A single glutamate, the only acidic residue in the site, sits among two tryptophans and a tyrosine on the strands of today's target, a cyclophilin TM1367-like domain-containing protein from Chloroflexota. We approach it with an 88-residue minibinder. Every structure and every change in binding I describe comes from computation, and none is an experimental observation.

Here is the target: MEGRKIRIEIEGLEFTIEINSTQLADLVWDKLPMEASINLWGDEIYFQTDIEFEPNDLKQVVGIGDVAFWPPGKALCLFFGQTPMSTRDEIRPASGVDVFGKLLVEPKLLKVVKPGQSINLAKVQDLS

And here is the starting binder: MKKEEFLKKVLELVEKAPKDSTIEFEFEGNKFTMSIRRFINEEGEPAVIAIVNKEDKKVMLKIIETFEGDNIKIETYGFEKLEELLNQ

The two are predicted to dock like this:
Amino acid sequence: MEGRKIRIEIEGLEFTIEINSTQLADLVWDKLPMEASINLWGDEIYFQTDIEFEPNDLKQVVGIGDVAFWPPGKALCLFFGQTPMSTRDEIRPASGVDVFGKLLVEPKLLKVVKPGQSINLAKVQDLS
Amino acid sequence: MKKEEFLKKVLELVEKAPKDSTIEFEFEGNKFTMSIRRFINEEGEPAVIAIVNKEDKKVMLKIIETFEGDNIKIETYGFEKLEELLNQ
């Protein structure tokens, strides 16, 4: 069973993410389309939203390709490598995040993005 | 104390730093990278700051800067590992 897909565009780089079936994922889905200016924190793309959500299971360690929500900034986060908090063996966000999706692109391809670039997110509709 | 002097230097650098910047600095022969992550909330523009020993890339200190009314609230994590390093 495949989850819902979101198309993402960052100044000529286009890819998709797949999101899960959680309440958080539904809130993200219902806010699409989105447009923002990206921030970088090591190999993490993030941008703030107006999503109101209080997760009850925050992760202090994530995987490469994870897509998550960071409550302090109401931010969506795309992890594509090491962050400033990472250890050799673990990718660590600034603080606890709620993982709700995954990149469907090779994460290393995101290393070309620069802070301040526009990011656009839109629903991918499947044929039924 | 070395830890108080270290924190004072870090906070001075944070105050002058550009948003979401990475700064290299030296303190008593040790080199560090400071990565600053600012964000906006209802109370202002707080920050999460990671201080990393440049040689071994171990996180020495995490600082969370928030607001409580007109006052800035500082929380620190991992200071014990930093104290070990500075007292060698």

That glutamate is E44. The binder's R37, on its second strand, forms a salt bridge with it and lies against the target's W41, Y46, W70 and A94. Along the same binder strand, S35 meets P84, F39 rests on W70, P72 and G73, and the backbone of I40 hydrogen-bonds to Q48. Elsewhere on the binder, D20 hydrogen-bonds to Y46, V48 touches W70 and A94, and A50, V59 and K62 gather around M85, with K62 also bonding to the backbone of A94. All mutations are in the binder, and each mutant is built on the current lead, the best design so far.

We begin with R38V/I40Q, and predicted binding falls far below the starting design's. Position 38 only grazes the target's Y46 with either side chain, but position 40 loses its backbone hydrogen bond to Q48. The binder shifts, and its F39 leaves P72 for Y46 and Q48. Since the lost bond is a backbone one, the side chains probably act indirectly, through how the strand sits.

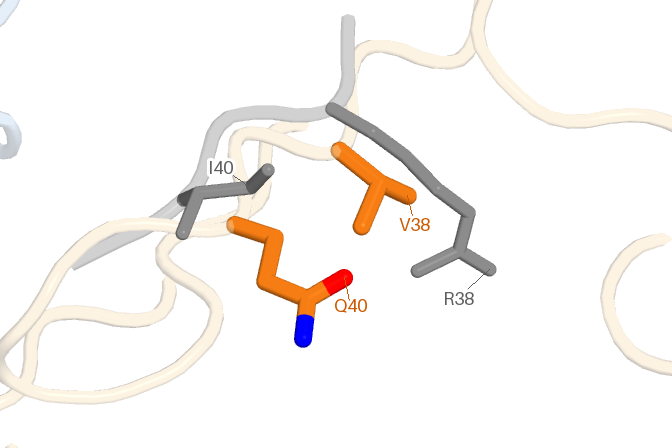
R38V/I40Q, with the old binder laid onto the new pose, old side chains gray and new ones orange; target residues, blue in these close-ups, are too distant to appear. Dashes in these pictures mark polar contacts in a single prediction; some don't hold up in repeat predictions, and the text doesn't count them.

For F39L/K62D, the computed outcome is strongly negative for binding. No reliable pose emerges, so we can only consider what is removed: a ring that covers the target's W70, P72 and G73, and a lysine on the fourth strand that reaches M85 and A94. Aspartate is short and cannot donate the hydrogen bond that lysine does. Either change could be responsible.

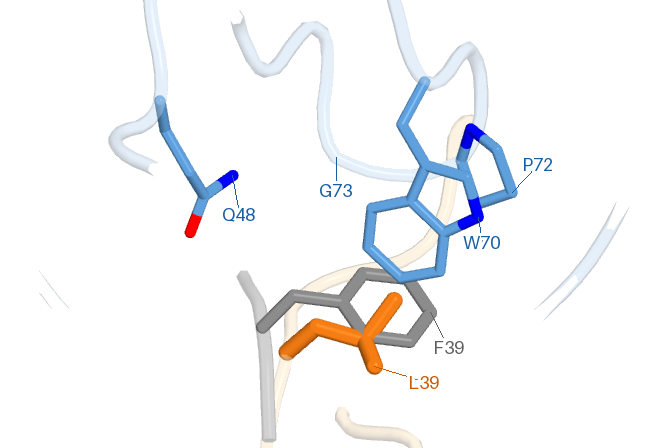
F39L, laid onto the earlier pose, with the target's Q48, W70, P72 and G73.

The affinity predicted for D20N/V59P exceeds that of the starting design. Both are loop positions. N20 keeps the hydrogen bond to the target's Y46 and adds one to N39, plausibly because an amide can donate as well as accept. Proline touches M85 just as valine does, and the backbone of the binder's R38 now bonds to Y46. We cannot divide the credit, and both mutations go into the current lead.

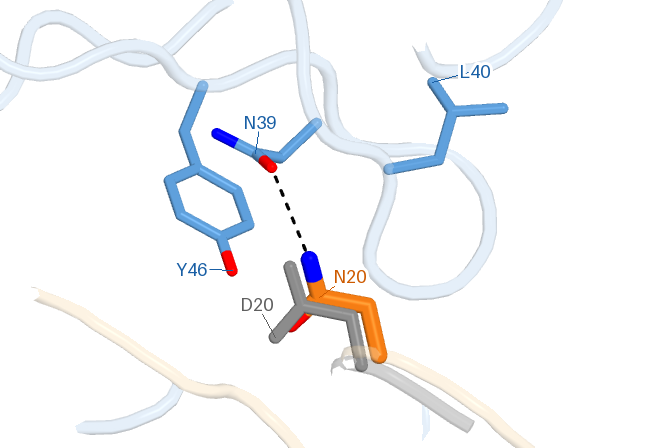
D20N with the target's N39, L40 and Y46.

Against the current lead, R37L/I40L loses on predicted affinity. L40 preserves the backbone bond to the target's Q48. L37 still lies against W41, Y46 and W70, but gives up A94 and the salt bridge to E44. That suggests leucine can stand in for arginine's hydrocarbon stem, while its reach and charge are missed.

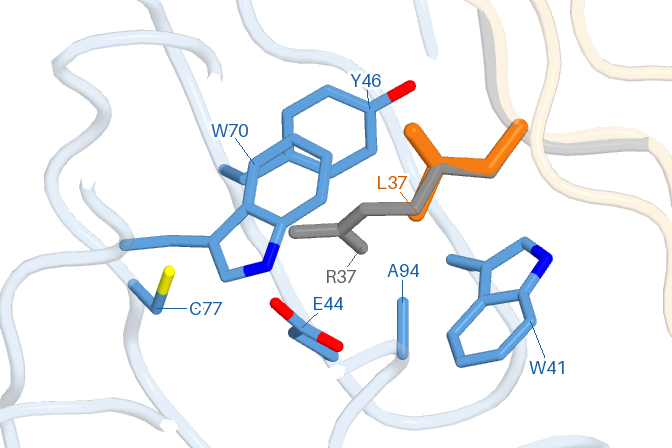
R37L with the target's W41, E44, Y46, W70 and A94.

The R38Y/I51V mutant looks, in the model, like a better binder than the current lead. Y38 retains the backbone bond to the target's Y46. On the third strand, I51 has no lasting contact, whereas V51 nestles against W41, P84 and M85. Its neighbors change too: I49 gains W70 and N53 bonds to the backbone of P84, while V48 leaves W70 and A94, and F39 leaves G73. The third strand appears to settle differently, perhaps helped by the smaller side chain. We carry both mutations forward.

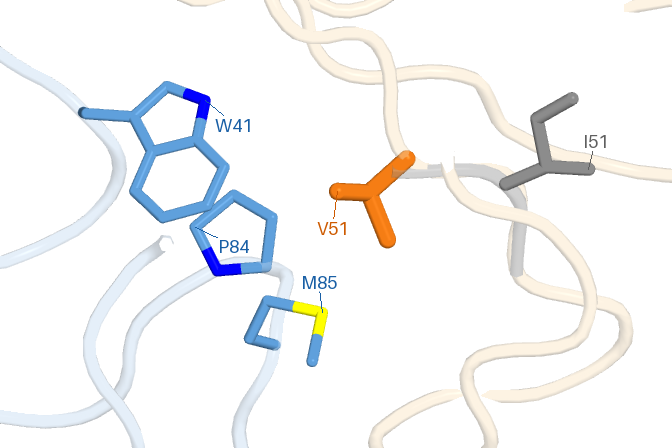
I51V with the target's W41, P84 and M85.

With N20Q/V51I, predicted binding is sharply down. N20, which in the current lead bonds to the target's Y46 and the backbone of L40, becomes a glutamine that merely brushes them. Restoring isoleucine at 51 forfeits W41, P84 and M85, and the binder's N53 lets go of P84, although K62 picks up M85. Each side chain grows by just one carbon, so the fit at one or both positions seems tight.

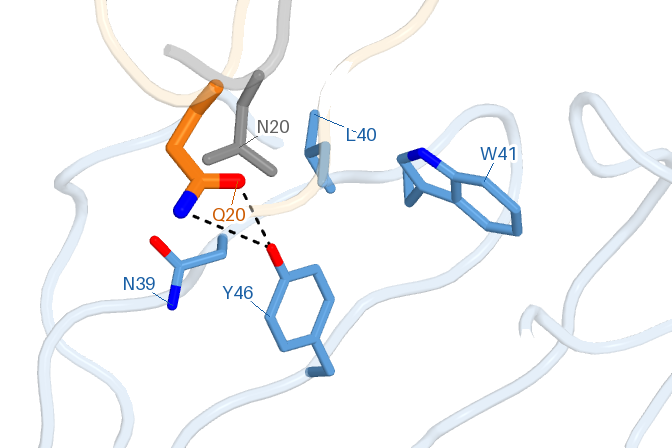
N20Q with the target's N39, L40, W41 and Y46.

For M34A/N53R, the computed outcome is positive for binding. Position 34, on the second strand, makes no persistent contact before or after. R53 keeps asparagine's hydrogen bond to the target's P84 backbone and adds another to the backbone of S86. A long side chain with several donors suits a loop offering backbone carbonyls, so arginine is the likelier contributor, though it is not tested alone. This mutant becomes the current lead.

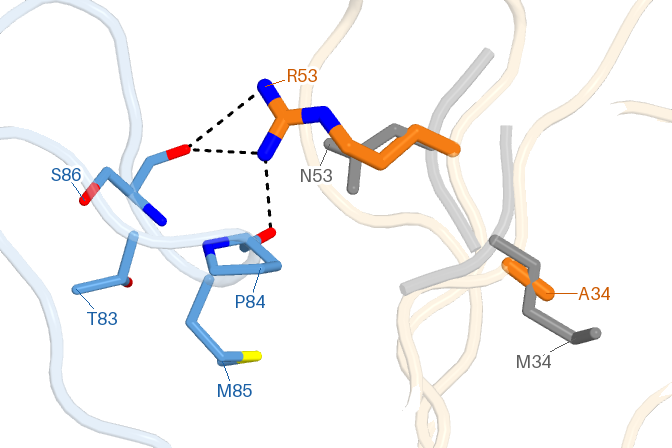
M34A/N53R with the target's T83, P84, M85 and S86.

The affinity predicted for Y38F/E42Q trails that of the current lead by a wide margin. The binder's loop residue 42 loses its faint touch on the target's P71, P72 and K74. The pose moves, and the backbone bonds from 38 to Y46 and from 40 to Q48 both break. I49 leaves W70 and V51 leaves W41, while V48 and A50 gain A94 and M85, respectively. The old contacts do not explain why such modest changes move so much.

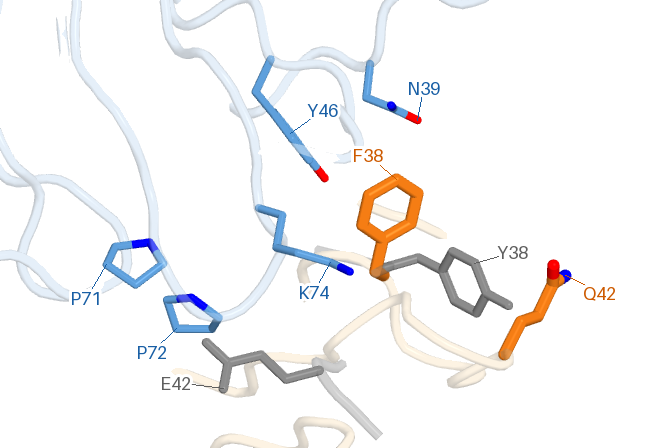
Y38F/E42Q with the target's N39, Y46, P71, P72 and K74.

Against the current lead, R37M/E42Q loses heavily on predicted affinity. The model finds no convincing placement for it. Methionine is long and flexible, but has no charge to offer the target's E44. Remember, though, that E42Q is also in the previous mutant, so we cannot blame methionine alone.

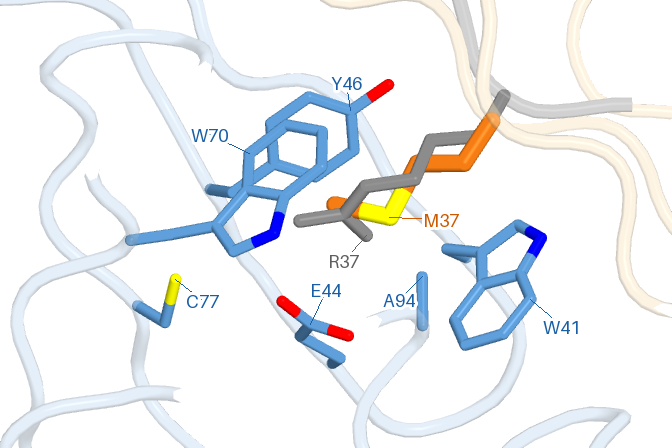
R37M with the target's W41, E44, Y46, W70 and A94.

The R37E/F39S mutant is predicted to be a much worse binder than the current lead. Its pose is left uncertain. Glutamate would bring a negative charge toward the target's E44, and serine is too small to cover W70 and P72, so repulsion and lost packing are both plausible causes.

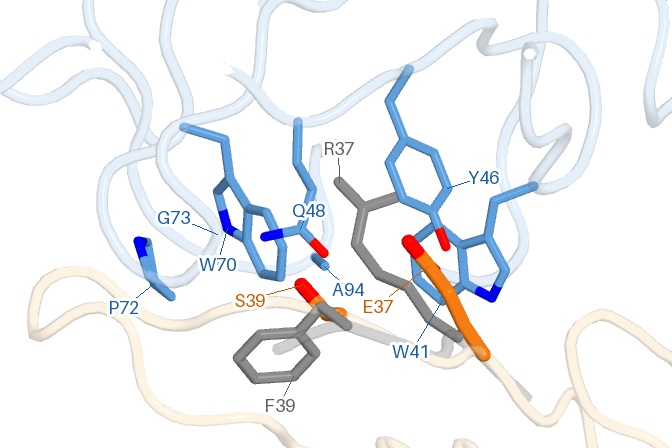
R37E/F39S, laid onto the earlier pose, with the target's W41, Y46, W70, P72 and A94.

With I36V/R37V, predicted binding drops steeply. Again there is no dependable pose. The binder's I36 has only a glancing contact with the target's W41, so suspicion falls on position 37, where a short, branched valine could hardly span three aromatic rings, and cannot pair with E44.

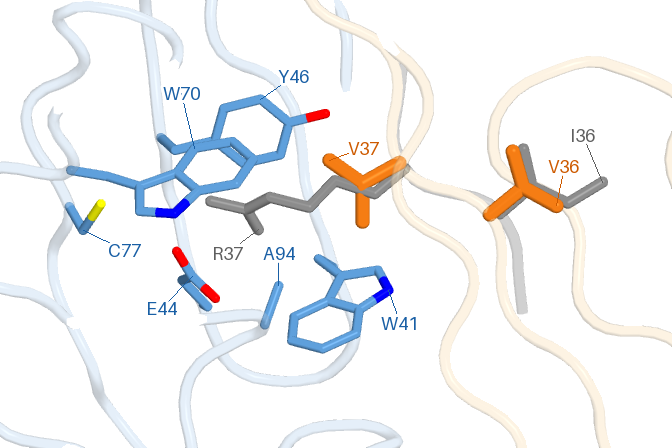
I36V/R37V with the target's W41, E44, Y46, W70 and A94.

For N41Y/E42Y, the computed outcome is decidedly negative for binding. The complex cannot be placed with confidence. These binder residues, where the second strand runs into a loop, only skim the target: N41 at P72, and E42 at P71, P72 and K74. Two large rings might crowd that edge, or the glutamate's charge might matter near K74, but such light contacts settle nothing.

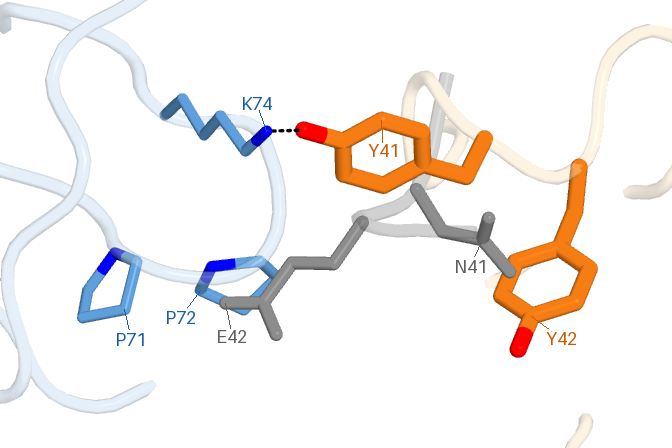
N41Y/E42Y with the target's P71, P72 and K74.

The affinity expected of R37N/V51L falls far short of the current lead's. We get no trustworthy pose. Asparagine has neither arginine's charge nor its long stem. Leucine, meanwhile, adds bulk where valine fits against the target's W41, P84 and M85, and where isoleucine makes no lasting contact. Both parts of the interface may suffer.

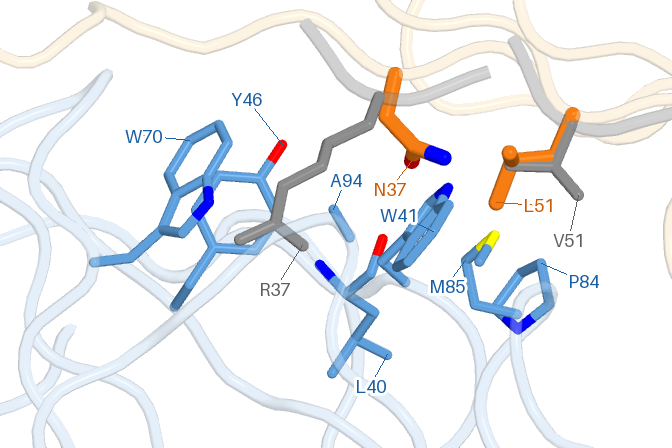
R37N/V51L, laid onto the earlier pose, with the target's W41, Y46, W70, P84, M85 and A94.

Against the current lead, I40S/E42Q loses badly on predicted affinity. S40 gives up the backbone bond to the target's Q48, and the binder slides. Its residues 40 to 42 now lie by N39, with N41 making a backbone bond there, and N20 meets the target's W41. In exchange, I49 loses W70 and V51 loses W41 and P84. Glutamine and serine at 40 both accompany a displaced binder, while leucine keeps the bond, so a hydrophobic residue may steady this strand.

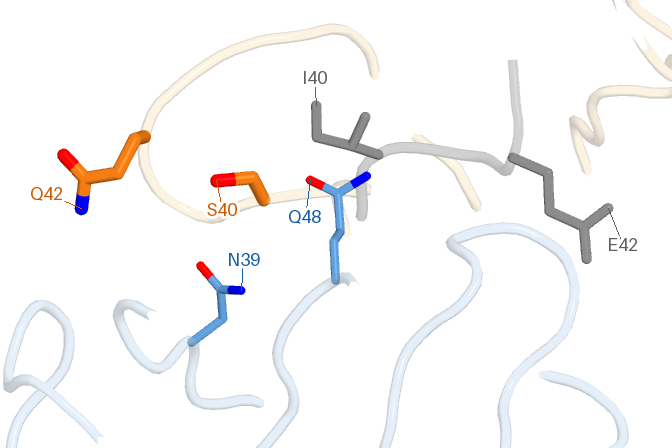
I40S/E42Q, with the old binder laid onto the new pose, and the target's N39 and Q48.

In the model, R37H/Y38V looks like a far poorer binder than the current lead. No pose is well supported. Histidine offers a ring, but it is shorter than arginine and mostly neutral, so probably a weak partner for the target's E44. Valine also replaces the residue whose backbone bonds to Y46, and the two effects cannot be separated.

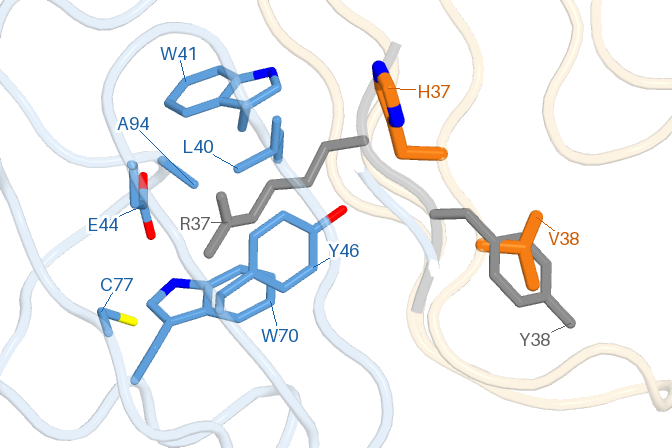
R37H/Y38V with the target's W41, E44, Y46, W70 and A94.

With F39I/E42A, predicted binding is far down. Yet I39 still touches the target's W70 and P72, and A42 even gains a backbone-to-backbone hydrogen bond with P72. The contacts do not account for the loss. Perhaps a flat ring packs better here, or perhaps the glutamate matters more than its light touch suggests.

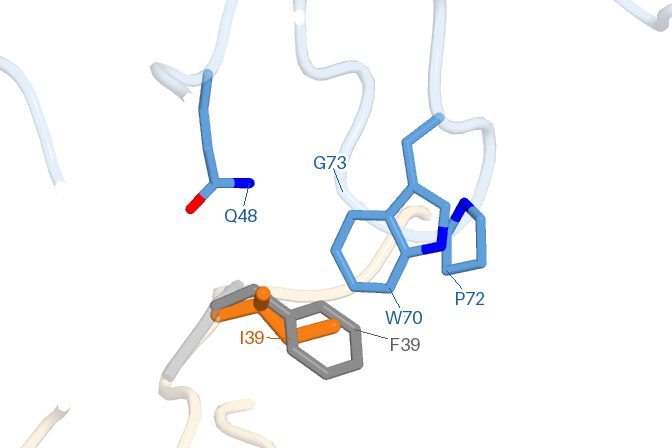
F39I with the target's Q48, W70, P72 and G73.

So the best design is the one carrying D20N/M34A/R38Y/I51V/N53R/V59P. It is predicted to bind far better than the starting design, with a confidently modelled interface.

Here is its sequence: MKKEEFLKKVLELVEKAPKNSTIEFEFEGNKFTASIRYFINEEGEPAVIAVVRKEDKKPMLKIIETFEGDNIKIETYGFEKLEELLNQ

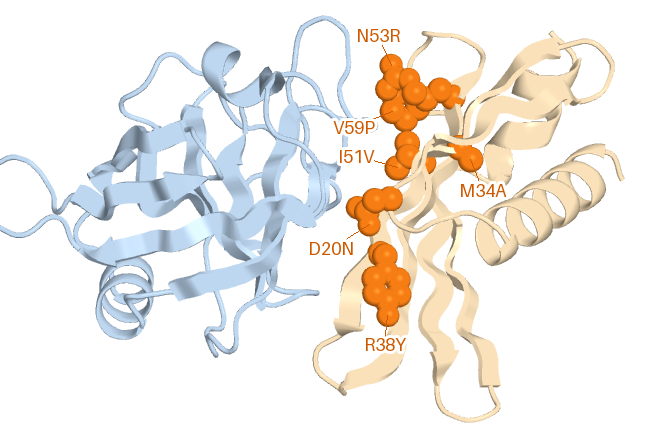
The final complex, target pale blue and binder pale orange, with side chains that differ from the start as orange spheres.

What, then, does this target want? Mutations always come in pairs, so each preference is an inference. The predictions favor arginine at binder position 37, lying across the target's W41, Y46, W70 and A94 and pairing with E44. Every mutant that replaces it does worse, and only the one with leucine keeps a credible pose. They favor phenylalanine at 39 over W70 and P72, and a second strand whose backbone bonds to Y46 and Q48, with tyrosine at 38 and a hydrophobic residue at 40.

Around that center, they favor a short amide at 20 for L40 and Y46, a compact valine at 51 for W41, P84 and M85, and a long hydrogen-bond donor at 53 for the backbone of P84 and S86. The binder's S35, I49, P59 and K62 complete the interface. The predictions argue against short or acidic residues at 37, polar ones at 40, and extra bulk at 20 or 51. They also counsel leaving E42 alone: it scarcely touches the target, yet every mutant that changes it is predicted to bind far worse.